Target, 4a-hydroxytetrahydrobiopterin dehydratase from the Patescibacteria group: MPAPEKLSAHHCVPCEGGVDPLTREEFSVYLPQVSEWQIKEEKSLEREFVCENFKDAVAFINQIAQVAESEGHHPDLYLHDYKKIRVTLSTHAIKGLSVNDFVLAVKIDALRSAHS

Starting nanobody (VHH), numbered sequentially along the chain: QVQLVESGGGLVQAGGSLRLSCAASGFTDDLLIMYWYRQAPGKEREWVAAILLRLGLTRYADSVKGRFTISRDNAKNTVYLQMNSLKPEDTAVYYCNVISLDSDGRPQQYWGQGTQVTVSA

Predicted complex (target, then binder):
């Protein structure tokens, strides 16, 4: 059996309905790679990003959009308090978490790899 | 408070065996996975083995598969790494690492201080 694979080297794959969401035990192997994200009700990942200003926040949204389009998997994005972006990831077709949610979370983190 | 303590390291000849222990204390109910990692001098820390604590499912790095066995003692809140057929390239500091989720769903990661394993030719 291989090592826990780096999610950053993966790509999202189409997730049709008819498969079960990842269970807590199944997705727990990915948690070290998404440690800044919060698991919500075992159905979604959430992280809040604080940008420098409003212009930077809009630029960050556009960077996320480019990654999401290239992967074919899309987060919910909520810009609030002029520079804060709340990102929520889930797989609507299965009403829960898939590997795609974790792949995209890691790639979004890479856009802002340093918090400073 | 929360503490992971590795033990069982030492000096052993190639072909020999050691059993490492990782004793966990001060943890809440949400321990998910325990890993063993190792770090040789001048190298990055690398993954060795994992156990899903509730299900008992195990995984191993290819370099140790068939030689190392990870297990847990349900009575002692302790995880073990049985290392057989040791090679000089297994020389490293071995660390245990535990992943949990807190009540807010945030991942928490804890590391032990490490135990030295030295395998002589």

All structures and binding effects described here were computed, not measured.

## Variant 1: R106E

When the starting design was mutated by R106E, it was predicted to bind less strongly. Arg106, in the binder's CDR3, had lain against target Gln38 and hydrogen-bonded to it. Glutamate is shorter and oppositely charged, and may have been unable to replace that interaction, but the variant could not be placed reliably on the target. The starting design remained the baseline.

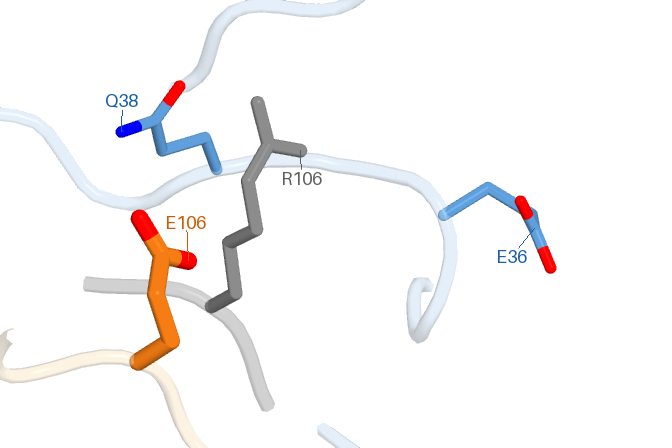
R106E overlaid on the earlier design's pose near target Glu36 and Gln38, with the old side chain gray, the new one orange and target residues blue. In every panel, a dashed line is a polar contact in that particular model; the text counts only contacts that most of the models share.

## Variant 2: P107Y

Predicted affinity for the P107Y variant went down. Pro107 in CDR3 had rested against target Leu31 and Ser35, whereas the position of the tyrosine was uncertain. Exchanging a compact, backbone-constraining ring for a large aromatic group may have disturbed the loop's fit. The mutation was not kept.

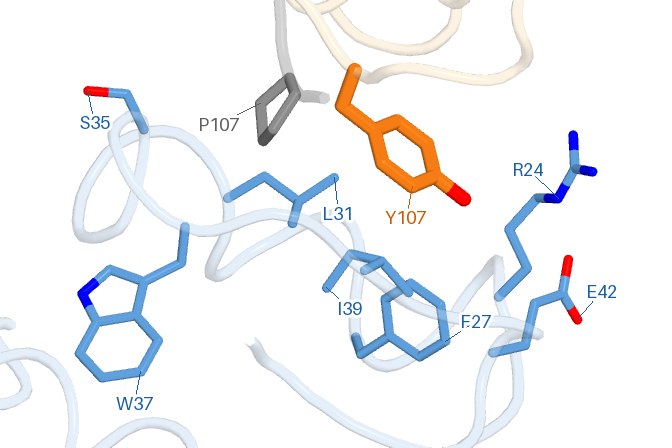
P107Y among target residues including Leu31, Ser35 and Trp37.

## Variant 3: I99V

With I99V in place, predicted binding rose sharply. Valine, one carbon smaller, preserved this CDR3 position's hydrophobic contacts with target Leu31 and Pro32. Elsewhere, binder Leu52 reached target Met1 and binder Gln109 reached target Pro32, while binder Arg54 lost its packing against target Glu25. These changes suggested that the benefit came from a resettling of the wider interface. This variant became the baseline.

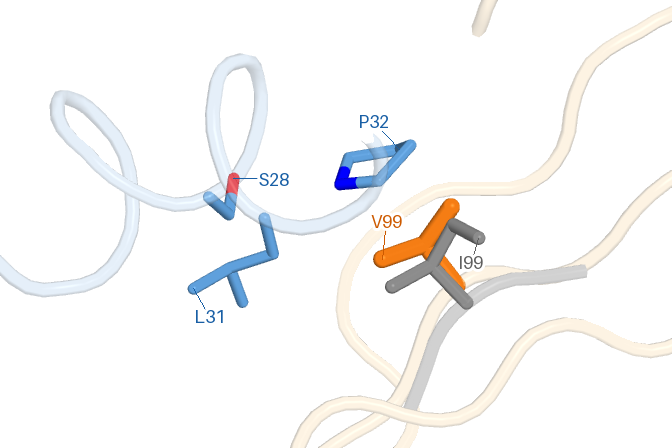
I99V beside target Ser28, Leu31 and Pro32.

## Variant 4: L52R and L57A

Under the paired CDR2 mutations L52R and L57A, the modelled interaction was strongly disfavoured. Arg52 retained the leucine's contact with target Met1 and formed a salt bridge to target Glu25, but binder Arg54 lost its own bridge to that residue. Ala57 gave up a marginal contact with Met1, and binder Leu101 gained one with target Arg24. The new arginine may simply have displaced an existing partner, although neither mutation was isolated. Both were discarded.

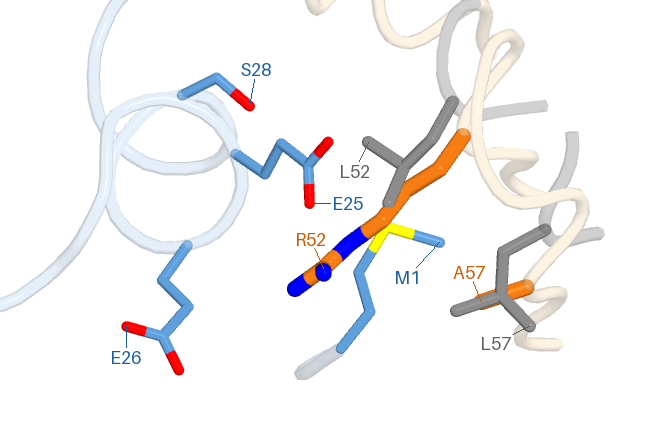
L52R and L57A with target Met1, Glu25, Glu26 and Ser28.

## Variant 5: G105M

When the baseline was mutated by G105M, it was expected to bind far less strongly. Gly105 in CDR3 had formed a main-chain hydrogen bond with target Ile39. Methionine kept that bond and added packing against Ile39, and binder Arg106 gained a hydrogen bond to the backbone of target Glu36. However, binder Leu101 lost contact with Ile39, suggesting that the added side chain competed for the same surface. Glycine was retained.

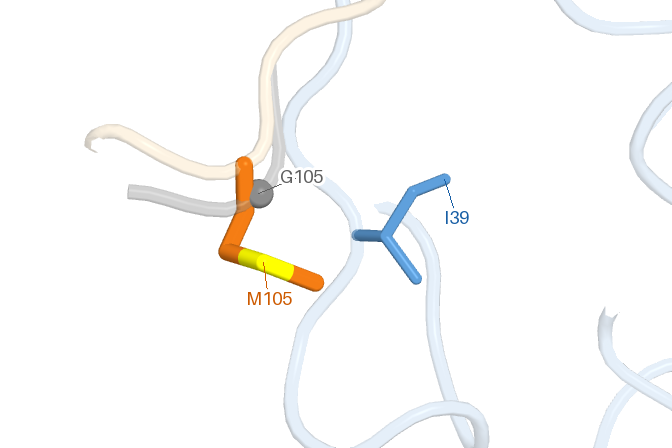
G105M next to target Ile39.

## Variant 6: I33L and L57Y

Predicted affinity for the variant combining I33L and L57Y went up. In CDR1, Leu33 maintained the isoleucine's contacts with target Ser28 and Val29 and also reached target Met1. In CDR2, Tyr57 settled against Met1, which the leucine had only grazed. Binder Arg54 also gained packing and a backbone hydrogen bond with target Glu25. Better enclosure of the methionine may have helped, but the credit could not be divided. Both mutations entered the baseline.

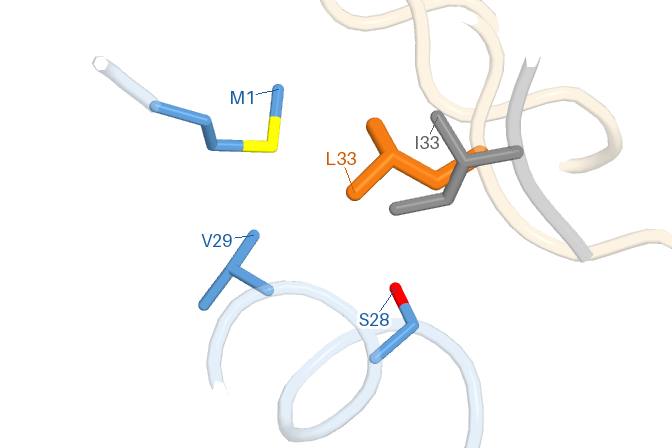
I33L with target Met1, Ser28 and Val29.

## Variant 7: P107T

With P107T in place, computed binding fell steeply. Threonine still met target Leu31 and Ser35, but binder Leu33 separated from target Met1 and Ser28, and binder Ala50 also lost Met1. As both tyrosine and threonine fared worse than proline, its rigidity probably helped CDR3 orient the rest of the binder. The baseline was unchanged.

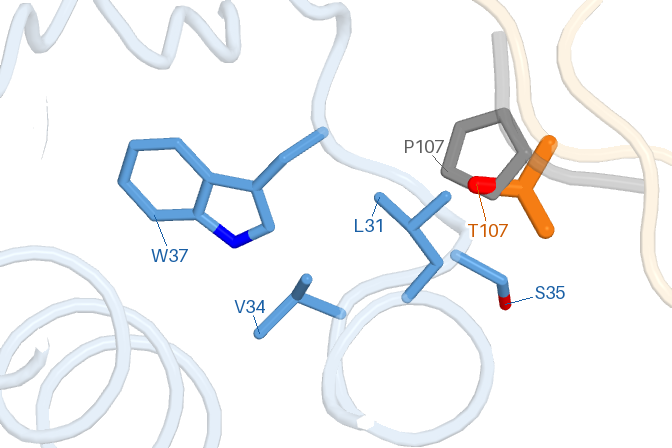
P107T near target Leu31, Val34, Ser35 and Trp37.

## Variant 8: L52V

Under the L52V mutation, interaction with the target was predicted to be heavily disfavoured. Leu52 in CDR2 had spanned target Met1 and Glu25, whereas valine reached only Glu25. Binder Leu33 and Ala50 also lost Met1, and binder Arg54 lost its backbone hydrogen bond with Glu25. The shorter, β-branched side chain appeared unable to support this nonpolar cluster, and leucine was retained.

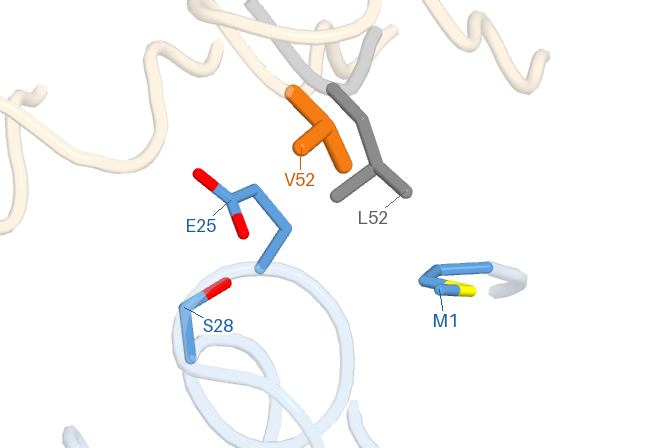
L52V beside target Met1, Glu25 and Ser28.

## Variant 9: D30Y and L33I

When CDR1 was mutated by D30Y and L33I, the nanobody was predicted to bind much less strongly. Tyr30 replaced the aspartate's salt bridge to target Arg24 with packing against that residue and a hydrogen bond to target Glu25. Ile33 lost target Met1 and only brushed Ser28 and Val29. Binder Ala50 also lost Met1, and binder Arg54 its backbone hydrogen bond with Glu25. The missing charge pair, the looser packing or both could have been responsible. Neither mutation was kept.

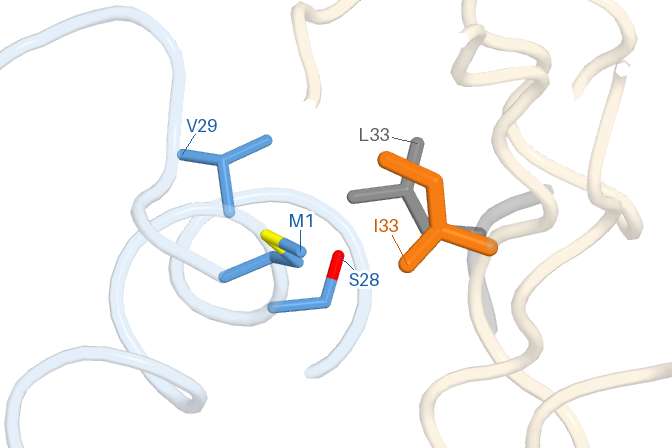
L33I with target Met1, Ser28 and Val29.

## Variant 10: L55Y and L101W

Predicted affinity for the variant carrying L55Y and L101W dropped substantially. Leu55 in CDR2 had contacted target Glu25, and Leu101 in CDR3 had lain against target Leu31 and Ile39. Either aromatic replacement may have been too bulky, but no dependable binding geometry emerged to show this. Both leucines stayed in the baseline.

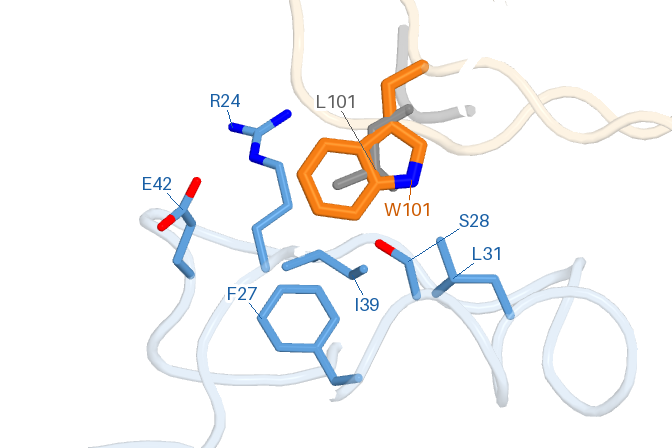
L101W among target residues including Arg24, Phe27, Leu31 and Ile39.

## Variant 11: G105L

With G105L in place, modelled binding fell markedly. The complex was too uncertain to establish whether this CDR3 position kept its main-chain hydrogen bond with target Ile39. Together with G105M, the result suggested that the loop needed glycine's small size or backbone freedom here. The mutation was dropped.

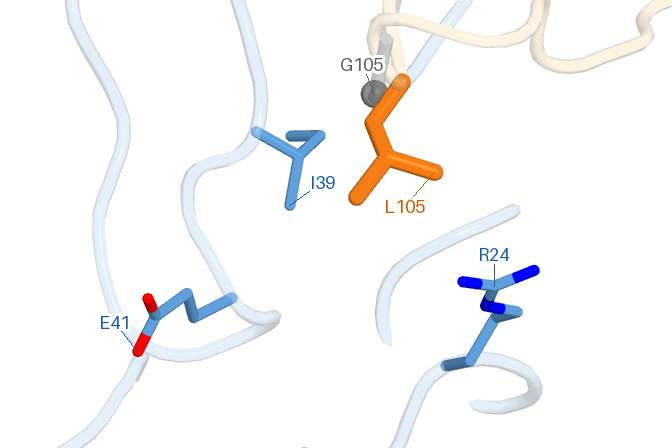
G105L near target Arg24, Ile39 and Glu41.

## Variant 12: L33I and V99I

Under the combined reversions L33I and V99I, the predicted interaction was strongly disfavoured. Binder Ile99 contacted target Leu31 and Pro32 as valine had, whereas binder Ile33 kept target Val29 but lost Met1 and Ser28. Binder Ala50 and Leu52 also parted from Met1, and binder Arg54 lost its backbone hydrogen bond with target Glu25. The contacts pointed towards position 33, although the pairing left this unproven. The baseline stood.

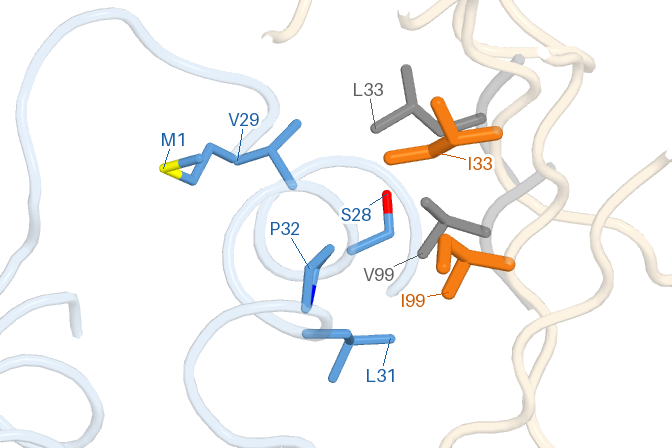
V99I and L33I with target Met1, Ser28, Val29, Leu31 and Pro32.

## Variant 13: Y35F

When the baseline was mutated by Y35F, it was expected to bind far more weakly. Tyr35 in CDR1 had only skimmed target Val29, and phenylalanine lay against target Pro4 instead. Binder Asp30 lost its salt bridge to target Arg24, and binder Leu33 and Ala50 lost target Met1. The local contacts did not explain why removing a hydroxyl had such wide effects. Tyrosine was retained.

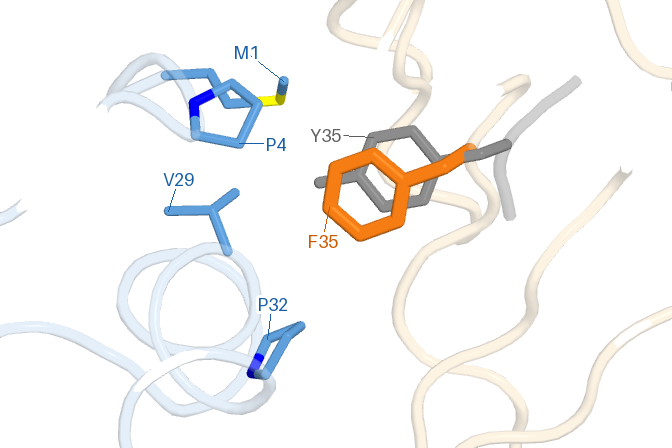
Y35F near target Met1, Pro4, Val29 and Pro32.

## Variant 14: R59A

Predicted affinity for the R59A variant went up. Arg59 in CDR2 had contacted target Met1, whereas alanine sat against target Pro2 and Ala3. Binder Ala50 and Leu52 likewise switched from Met1 to Pro2, and binder Leu33 released Met1. Removing the long, charged side chain plausibly let the target's nonpolar N-terminus settle into a better arrangement. This variant became the baseline.

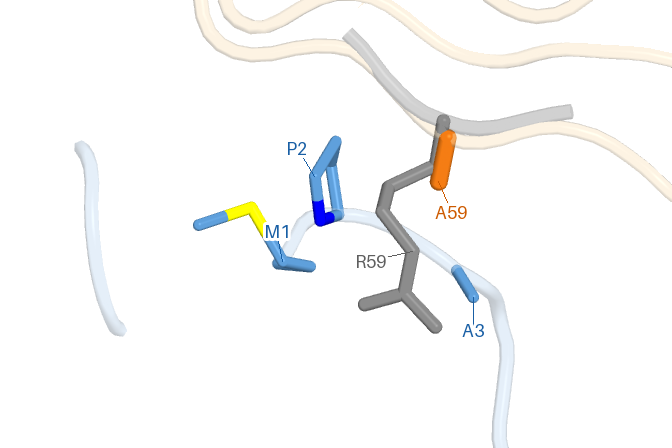
R59A beside target Met1, Pro2 and Ala3.

## Variant 15: L33G

With L33G in place, predicted binding fell sharply. Binder Leu33 had covered Ser28 and Val29 on the target helix, and glycine made no lasting contact. Binder Tyr35 moved from target Pro4 to those residues, and binder Leu52 gained target Glu25. Meanwhile, binder Asp30 lost its salt bridge to target Arg24, and binder Ala50 lost target Pro2. The rearrangement apparently could not compensate for the missing side chain, and leucine was kept.

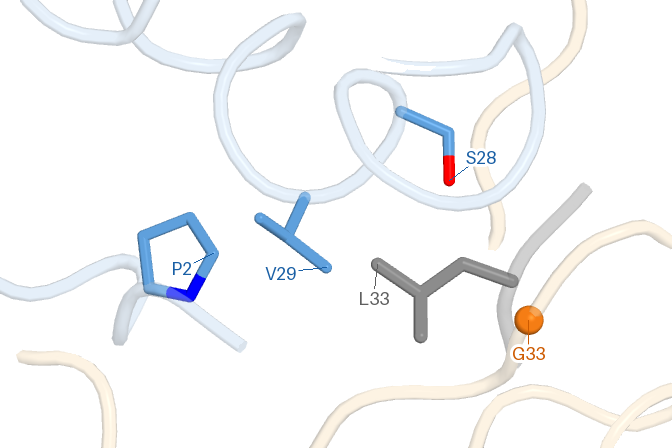
L33G with target Pro2, Ser28 and Val29.

## Variant 16: V99I

Under V99I alone, the modelled interaction was essentially unaffected. Both side chains contacted target Leu31 and Pro32. Valine's large advantage in variant 3 therefore seemed to depend on the surrounding sequence. The result also cast suspicion on L33I in variant 12, although the baseline had since acquired R59A. Valine stayed.

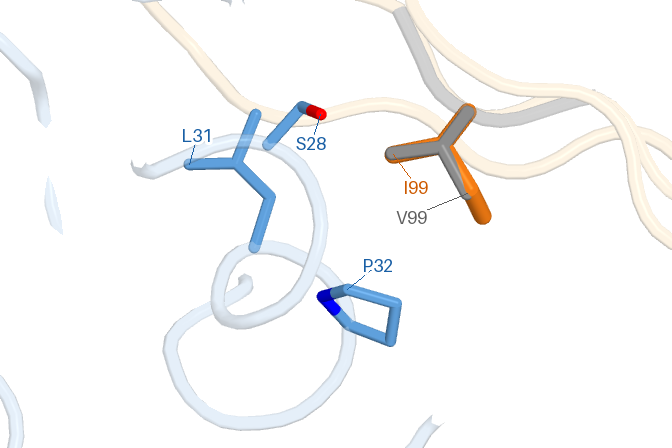
V99I beside target Ser28, Leu31 and Pro32.

## Variant 17: T58N and D104N

When the baseline was mutated by T58N and D104N, it was predicted to bind about as strongly. Thr58 in CDR2 had made only glancing contact with target Met1 and Pro2, and asparagine merely grazed Pro2. In CDR3, Asn104 preserved the backbone hydrogen bond with target Gln38, which apparently did not require the aspartate's charge. Neither mutation was carried forward.

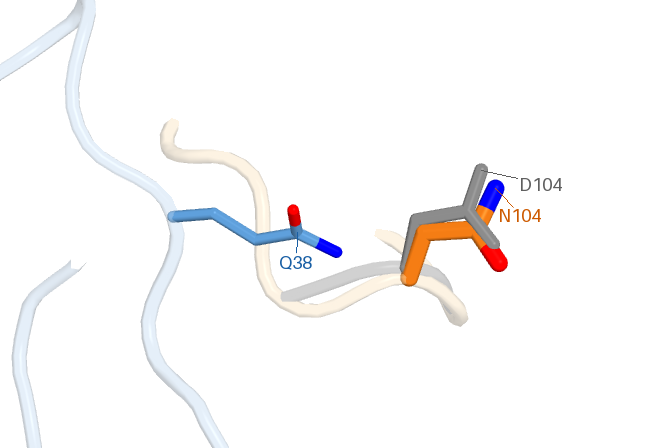
D104N next to target Gln38.

## Final design

The best design was variant 14, which carried I33L, L57Y, R59A and I99V. It was predicted to bind far better than the starting nanobody, and its interface was modelled with confidence.

Final sequence: QVQLVESGGGLVQAGGSLRLSCAASGFTDDLLLMYWYRQAPGKEREWVAAILLRLGYTAYADSVKGRFTISRDNAKNTVYLQMNSLKPEDTAVYYCNVVSLDSDGRPQQYWGQGTQVTVSA

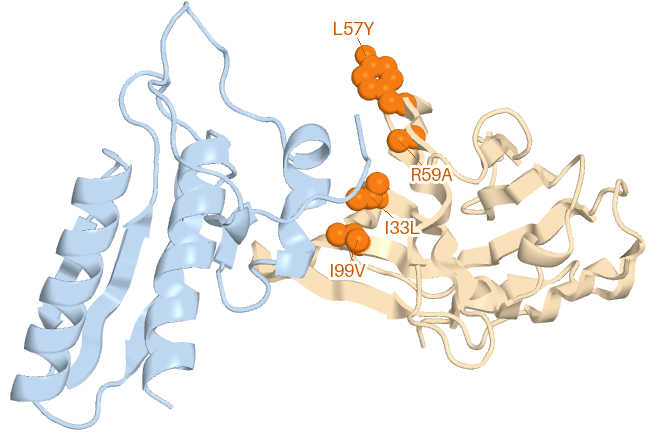
The final complex, with the target pale blue, the binder pale orange and the side chains that differ from the start shown as orange spheres.

## What the predictions favoured

Along the target helix, the predictions favoured medium-sized aliphatic binder residues: Leu33 against Ser28 and Val29, valine or (in the final background) isoleucine at 99 against Leu31 and Pro32, and Leu101 linking Leu31 to Ile39. Binder Asp30 and Arg54 supplied complementary charges for target Arg24 and Glu25, flanked by binder Leu32 and Leu55, although none of these four was mutated alone.

Near the target strand at Gln38 and Ile39, they favoured a CDR3 that kept Gly105 for close backbone pairing, Arg106 for hydrogen bonding and Pro107, probably for rigidity. At the target's N-terminus, they favoured a nonpolar binder surface of Trp47, Ala50, Leu52 and a small residue at 59, alongside tyrosine at 35. Binder positions 58 and 104 tolerated asparagine when changed together.

The binder changes predicted to be worth avoiding were bulk at 105, charge reversal at 106, replacement of Pro107, shortening of Leu33 or Leu52, and removal of the Tyr35 hydroxyl. Paired mutations argued less directly against isoleucine at 33, arginine at 52, alanine at 57 and large aromatic residues at 30, 55 and 101.